# Fitting a nanobody to a helix-hairpin-helix protein

The surface this nanobody covers is a patch of helices and loops, where polar and charged side chains mix with hydrophobic ones. It belongs to a helix-hairpin-helix DNA-binding motif class 1 domain-containing protein from Gammaproteobacteria.

Target sequence: MKRTPMIATLVLLFSLFTGFAHAEPAAININTADIETLAGLNGIGQSKAEAIVAYREANGPFQAPQDLANVKGIGERTIEKNADSLTVK

Starting nanobody: QVQLVESGGRLVQTGGSLRLSCAASGDTSSIDMMGWFRQAPGKEREFVAAIYWSDGITYYADSVAGRFTISRDNAKNTVALQMNSLKPEDTAIYYCAAWILLGSGKLTNYWGQGTQVTVSS

Structure prediction before any mutation:
């Protein structure tokens, strides 16, 4: 089944919250992005970005943005802060 | 339940090539992704390659990128790993894996029994 309903809901709420001045966030693919790109995410610095890459090298690609919670130091709050900007494909 | 059966592991010389195959059976309608992991003696299991079932997008570990190619045949429920330019460090048990999306939305992994690949110097 589709993983997109939560993402679509968050995008809609984000757009309403920011009004007509919203910018479509550039999607960052967590399975291919380098450490520098990942470290630019909200609440993710160098150390967590390195952990993301190490996790995917050991465990394979993330199946959904929510799977970032498997990375040490990354929780649901951090994932929610970046929901509009994360993709796995 | 999904069953995965690997085949094709054998002894090859450094620089050689080998093709592994994995057949999925059972409740295969919910396969999200299939791929390969490997475990060398005394090491942790590590990711090798994966392919999304629906659109064919592929991912490779850095250590195999450019040398290995993963492919799929959705009609036969199979995935293959073409391994070229093999090195002694590629010696491992290779496991087929499938990521299955359950009706609850939870992803579940299934694993094959493994097939031994040995690369001699």
């Amino acid at each position: 089944m589709k993983r997109t309903p939560m993402i679509a809901t968050l995008v809609l709420l984000f757009s309403l919250f920011t009004g007509f001045a919203h910018a479509e966030p550039a999607a960052i693919n967590i399975n291919t992005a380098d450490i520098e790109t990942l470290a630019g995410l909200n609440g993710i610095g160098q150390s967590k970005a390195e952990a993301i890459v190490a996790y995917r090298e050991a465990n394979g690609p993330f199946q959904a943005p929510q799977d970032l919670a498997n990375v040490k130091g990354i929780g649901e709050r951090t994932i929610e802060k970046n929901a509009d900007s994360l993709t796995v494909k | 339940q999904v069953q995965l059966v690997e085949s094709g592991g054998r002894l090859v010389q450094t620089g050689g090539s080998l093709r592994l195959s994995c057949a999925a059976s059972g409740d295969t309608s919910s396969i999200d992704m299939m791929g390969w992991f490997r475990q060398a003696p005394g090491k942790e299991r590590e990711f090798v390659a994966a392919i999304y079932w629906s659109d064919g997008i592929t991912y490779y570990a850095d250590s195999v990128a450019g040398r290995f190619t993963i492919s799929r045949d959705n009609a036969k429920n199979t995935v293959a790993l073409q391994m070229n330019s093999l090195k002694p460090e590629d010696t491992a048990i290779y496991y087929c894996a499938a990521w299955i999306l359950l009706g609850s939305g939870k992803l579940t992994n299934y694993w094959g029994q493994g097939t031994q690949v040995t690369v001699s110097s």

Every structure and binding outcome here is computed, not measured. Numbering runs sequentially along each chain, with no antibody scheme. Target residues are marked as such, and all others are the binder's. Each design is made from the best so far, the template, which is initially the starting nanobody.

## 1. I100D

Problem: What is the call on I100D: keep, cut or indifferent?

Solution: Keep; predicted binding improves greatly, and this becomes the template. The starting nanobody has no reliable pose, whereas this design docks with the backbone of Asp100, in CDR3, hydrogen-bonded to target Gln63. Any residue has a backbone, so the benefit of the acidic side chain may be indirect, perhaps through loop shape.

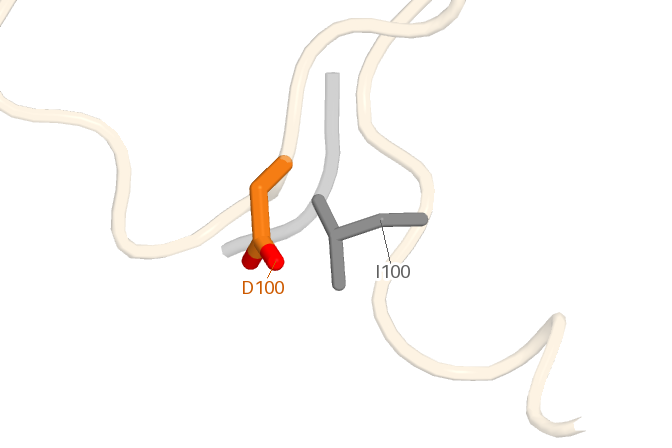
Close-up of I100D, with the old side chain gray and the new one orange; target residues, blue in these views, are too distant to appear here. The close-ups each come from a single predicted structure, whose polar contacts are dashed; a bond that most other predictions lack is treated as absent in the text.

## 2. T58Q/W99S/G103L

Problem: Where does T58Q/W99S/G103L land relative to the template?

Solution: Below it in predicted binding. In CDR3, Trp99 rests against target Gln63, and Ser99 hydrogen-bonds to it instead. However, the Asp100 backbone bond disappears, and Leu103 loses the faint contact Gly103 makes with that glutamine. Position 58, in CDR2, stays uninvolved. The new bond apparently fails to offset the losses.

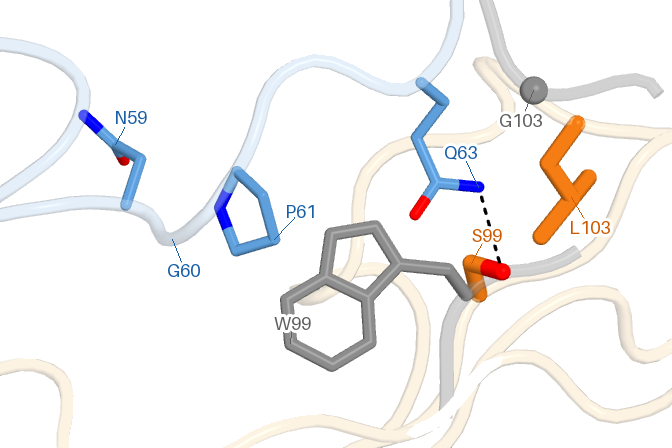
W99S and G103L with target Asn59, Gly60, Pro61 and Gln63.

## 3. D32N/D100F

Problem: Does D32N/D100F weaken or strengthen the binder's grip?

Solution: It weakens the predicted grip severely. No reliable pose remains to support the hydrogen bonds from Asp32, in CDR1, and the Asp100 backbone to target Gln63. Phenylalanine makes position 100 hydrophobic again, a plausible but unisolated cause.

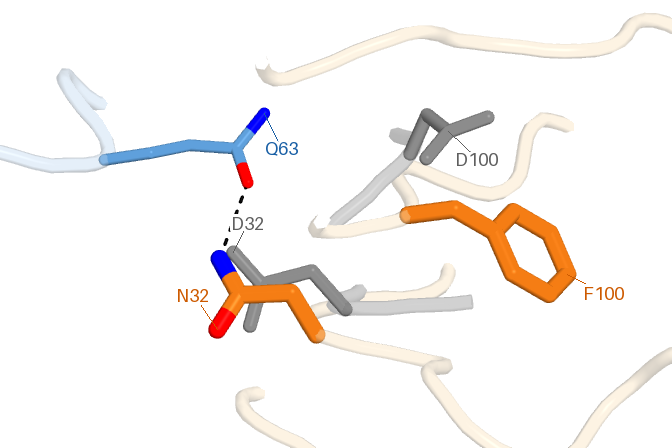
D32N and D100F with target Gln63.

## 4. T28L/D100E

Problem: How does T28L/D100E fare against the target?

Solution: It is predicted to fare worse than the template. Glu100 preserves both the negative charge and the backbone bond to target Gln63, while neither residue at CDR1 position 28 makes lasting contact. The contacts do not explain the decline.

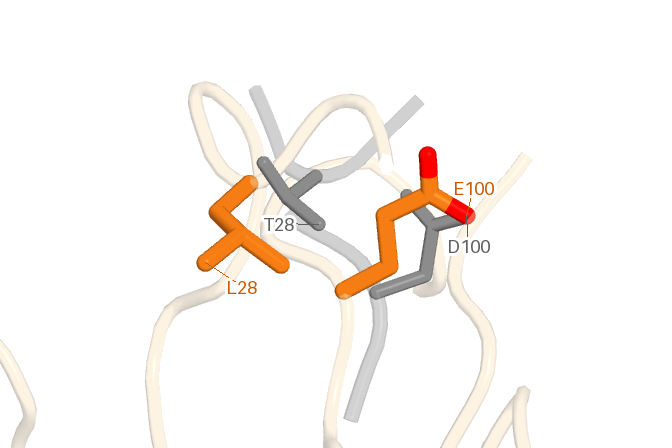
D100E and T28L, with no target residue near enough to draw.

## 5. D100G

Problem: What does D100G do to complex formation?

Solution: Complex formation is predicted to be strongly disfavoured. The pose becomes uncertain, and the backbone bond to target Gln63 goes with it. Removing isoleucine's bulk is evidently not enough: aspartate seems to contribute something itself, perhaps by holding the loop in place.

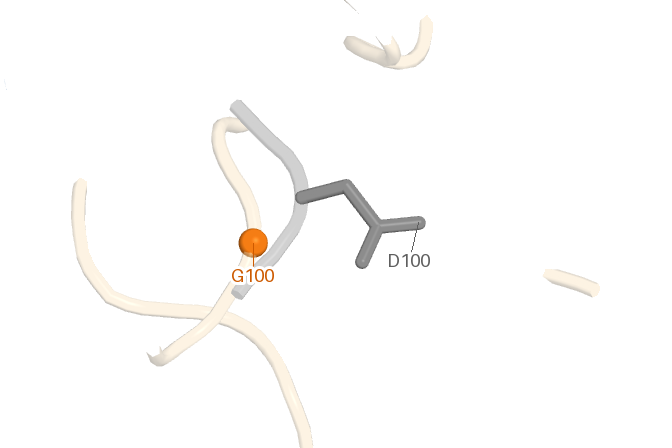
D100G, with no target residue within drawing range.

## 6. S104A/L107D

Problem: Is S104A/L107D predicted to bind more strongly?

Solution: No, it appears comparable, and the template stands. In CDR3, the Ser104 backbone bond to target Asn70 gives way to Ala104 brushing target Asp67. Leu107 lies against target Asn59, which Asp107 only grazes. Neither original contact seems essential in this pose.

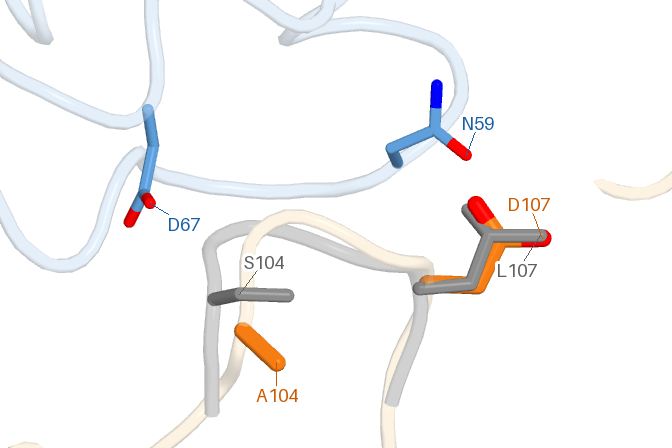
S104A and L107D with target Asn59 and Asp67.

## 7. Y59L/K106P/T108V

Problem: Keep, cut or indifferent: what is the call on Y59L/K106P/T108V?

Solution: Keep; predicted binding improves, and all three substitutions enter the template. In CDR2, Tyr59 lies against target Asn31, Thr32 and Pro61 and hydrogen-bonds to the backbone of target Val88. In the shifted pose, Leu59 meets target Arg56, Gly60 and Pro61. In CDR3, Lys106 skims target Tyr55 and Asn70, Pro106 skims target Gln63, and position 108 stays uninvolved.

Elsewhere, Asp32 trades its bond to target Gln63 for a salt bridge with target Lys89, and Tyr52 gains a hydrogen bond to target Asn29. Met33 and Phe37 lose contacts. No single substitution can take the credit.

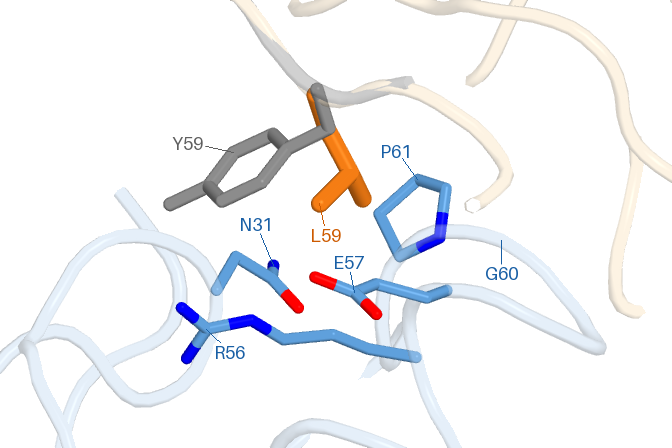
Y59L with target Asn31, Arg56, Glu57, Gly60 and Pro61, the old binder superposed on the new pose.

## 8. L101R

Problem: Where does L101R land relative to the template?

Solution: Below it, by prediction. Leu101, in CDR3, nestles against target Gln63, Val88 and Lys89, while Arg101 merely grazes the glutamine. The pose shifts, and Asp32 gives up its salt bridge to bond with target Gln63 again. A positive side chain may be poorly suited to the spot beside target Lys89.

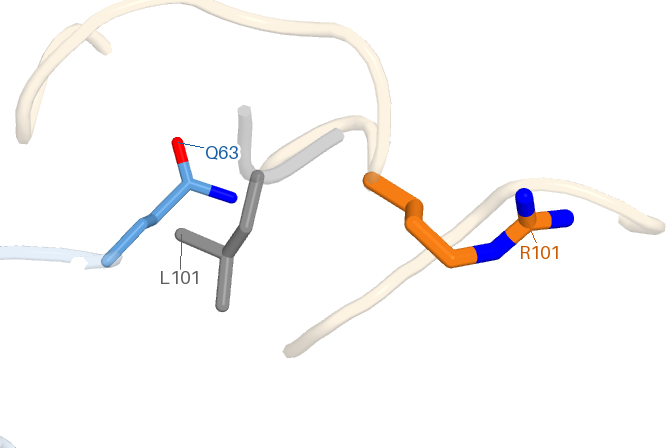
L101R with target Gln63, the old binder superposed on the new pose.

## 9. D32P/L101F/G103S

Problem: Does D32P/L101F/G103S weaken or strengthen the grip?

Solution: It weakens the modelled grip greatly. Pro32 cannot form the salt bridge to target Lys89 and only brushes target Gln63. Phe101 and Ser103 make no lasting contact, and Leu102 loses its backbone bond to target Gln63. Trp99 gains contact with that glutamine, apparently too little to compensate.

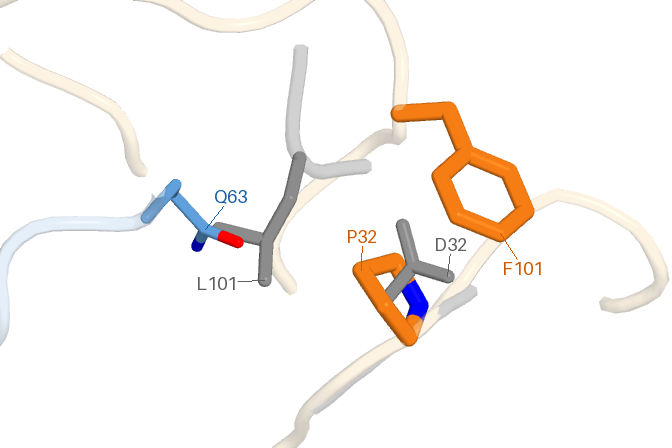
L101F and D32P with target Gln63, the old binder superposed on the new pose.

## 10. Y52G/L101S/G103S

Problem: How does Y52G/L101S/G103S compare with the template?

Solution: It is predicted to fare far worse, with no dependable pose. In the template, Tyr52 of CDR2 hydrogen-bonds to target Asn29, Asn31 and the Val88 backbone, and leans on target Asn31, Thr32 and Lys89. Shrinking both it and Leu101 probably removes too much contact surface, although Ser103 may also contribute.

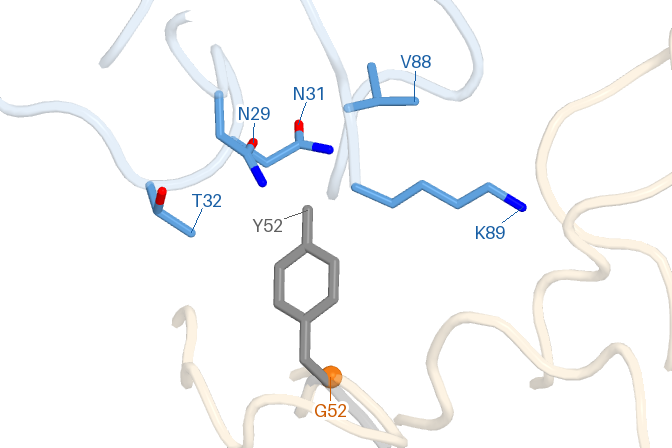
Y52G with target Asn29, Asn31, Thr32, Val88 and Lys89, the variant superposed on the earlier pose.

## 11. D32N/L101R

Problem: What does D32N/L101R do to complex formation?

Solution: Complex formation is predicted to be favoured, and this becomes the template. The pose shifts: Asn32 hydrogen-bonds to target Gln63 in place of the Asp32 salt bridge, and Arg101 has none of leucine's steady contacts. Framework Phe37 settles against target Asn59 and Gly60, and framework Phe47 forms a backbone-to-backbone bond with target Glu57. Tyr52 loses its bonds to target Asn29 and Asn31.

Comparison with design 8 shows that D32N helps when Arg101 is present. The neutral amide may suit this framework-supported pose better.

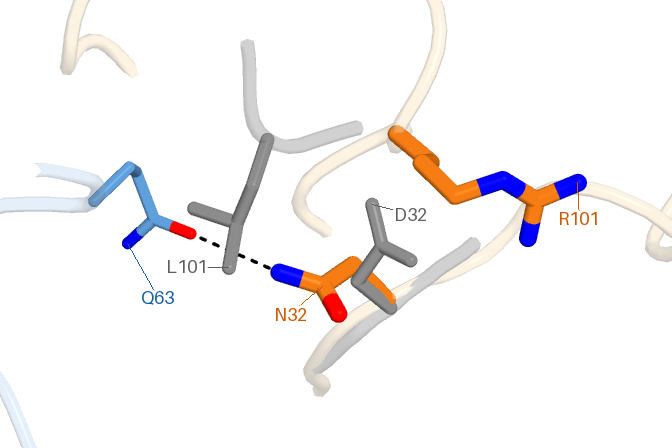
L101R and D32N with target Gln63, the old binder superposed on the new pose.

## 12. A50G/Y52R/P106I

Problem: Is A50G/Y52R/P106I predicted to bind more strongly?

Solution: No, it appears to bind far more weakly and has no reliable pose. In the template, Ala50 of CDR2 grazes target Pro61, Tyr52 leans on target Lys89, and Pro106 now sits against target Tyr55, Asp67 and Asn70. Arg52 might repel the lysine, but the three effects cannot be separated.

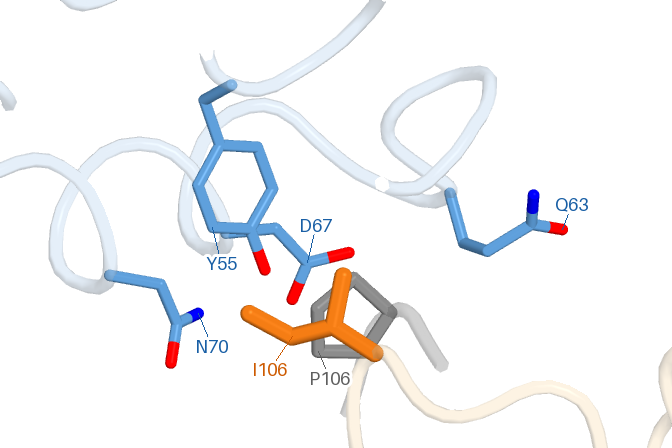
P106I with target Tyr55, Gln63, Asp67 and Asn70, the variant superposed on the earlier pose.

## 13. P106L

Problem: What is the call on P106L: keep, cut or indifferent?

Solution: Cut; predicted binding worsens sharply. Leu106 loses proline's contacts with target Tyr55, Asp67 and Asn70 and only skims target Gln63, which Met33 now also meets. Both side chains are nonpolar, so proline's compact, backbone-constraining ring is probably what matters.

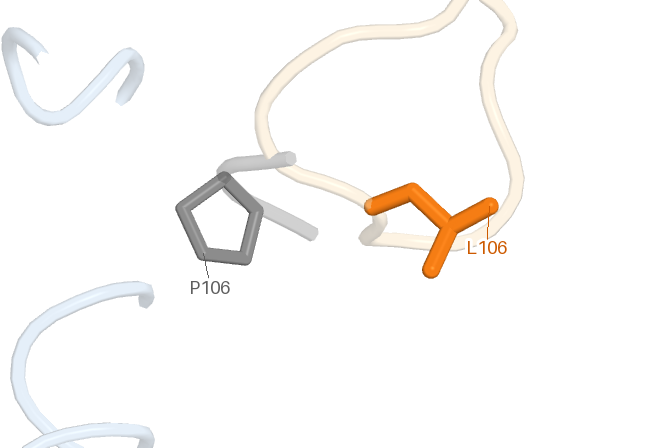
P106L, the old binder superposed on the new pose, with no target residue near enough to draw.

## 14. L59Y

Problem: Where does L59Y land relative to the template?

Solution: It is predicted to land below it. Tyr59 keeps leucine's contacts with target Asn31 and Pro61, adding target Thr32 and a hydrogen bond to the backbone of target Val88. Ala50 closes on target Pro61, but Phe37 loses target Gly60. The larger ring may disturb the framework's fit, so extra contacts need not help.

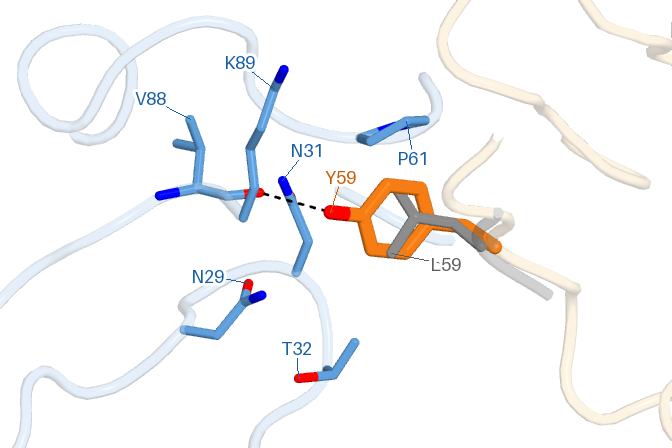
L59Y with target Asn29, Asn31, Thr32, Pro61, Val88 and Lys89.

## 15. P106V

Problem: Does P106V weaken or strengthen the grip?

Solution: It weakens the predicted grip considerably. Val106 retains target Asp67 but loses target Tyr55 and Asn70. Leu107 leaves target Asn59, while Phe47 gains packing against target Glu57. Valine is close to proline in size, which again suggests that the ring matters.

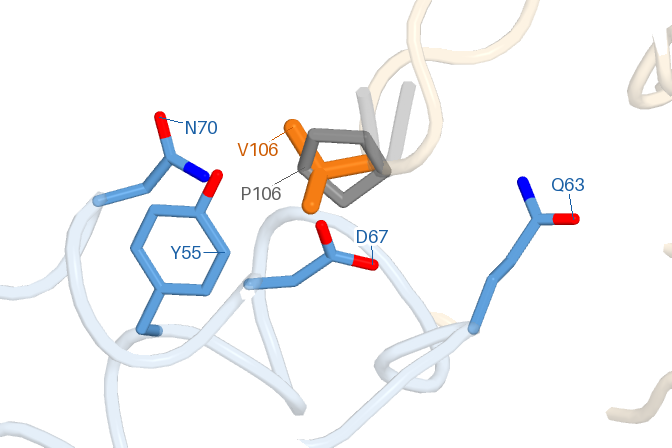
P106V with target Tyr55, Gln63, Asp67 and Asn70.

## 16. N32I/Y52W/L107K

Problem: How does N32I/Y52W/L107K fare against the target?

Solution: Far worse than the template, by prediction, with no trustworthy pose. Ile32 lacks the amide for bonding to target Gln63, Trp52 enlarges the ring that meets target Lys89, and Lys107 puts a charge where leucine meets target Asn59. Any of these could be responsible.

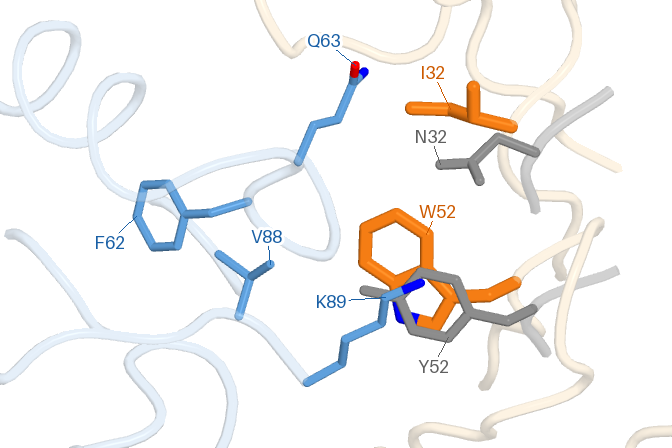
Y52W and N32I with target Phe62, Gln63, Val88 and Lys89.

## 17. Y52T

Problem: What does Y52T do to complex formation?

Solution: Complex formation is predicted to be strongly disfavoured, and no reliable pose survives. Threonine keeps a hydroxyl but lacks the reach and flat ring of Tyr52, which suggests that the ring's contact with target Lys89 is important.

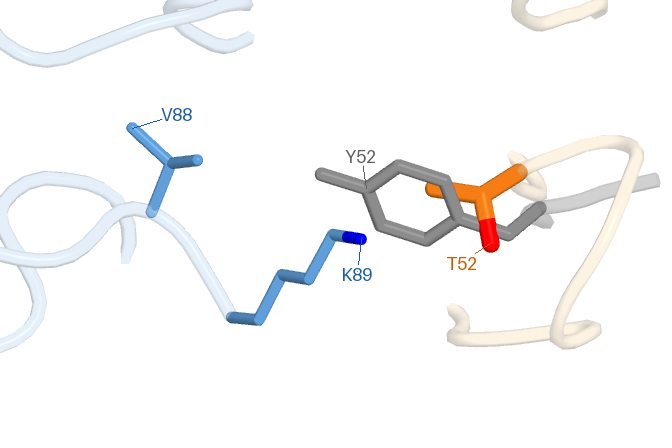
Y52T with target Val88 and Lys89.

## What this target wants

Design 11 is the best overall, with a confident modelled interface and far better predicted binding than the start. It carries D32N/Y59L/I100D/L101R/K106P/T108V.

Final sequence: QVQLVESGGRLVQTGGSLRLSCAASGDTSSINMMGWFRQAPGKEREFVAAIYWSDGITLYADSVAGRFTISRDNAKNTVALQMNSLKPEDTAIYYCAAWDRLGSGPLVNYWGQGTQVTVSS

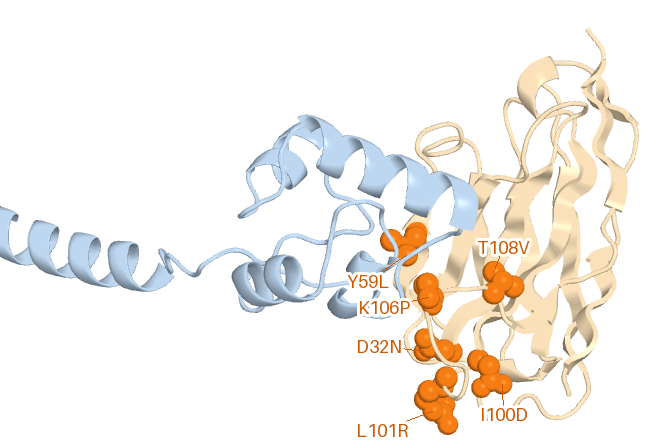
The whole final complex, with the target pale blue, the binder pale orange and side chains that differ from the start as orange spheres.

The predictions favor nonpolar and aromatic cover over target Asn59, Gly60 and Pro61, supplied by Met33, Phe37, Phe47, Leu59, Trp99 and Leu107, with the Phe47 backbone bonded to target Glu57. Target Gln63 takes a hydrogen bond from Asn32, which is preferred to aspartate when Arg101 is present. Target Lys89 takes the ring of Tyr52 and a salt bridge from Asp55. Rigid Pro106 suits target Tyr55, Asp67 and Asn70, and aspartate is favored at position 100 despite having no listed role in the final contacts.

The predictions argue against glycine or isoleucine at 100, leucine or valine at 106, restoring tyrosine at 59, and adding Arg101 without Asn32. Every design that replaces Tyr52 loses its modelled pose, so that ring is best kept.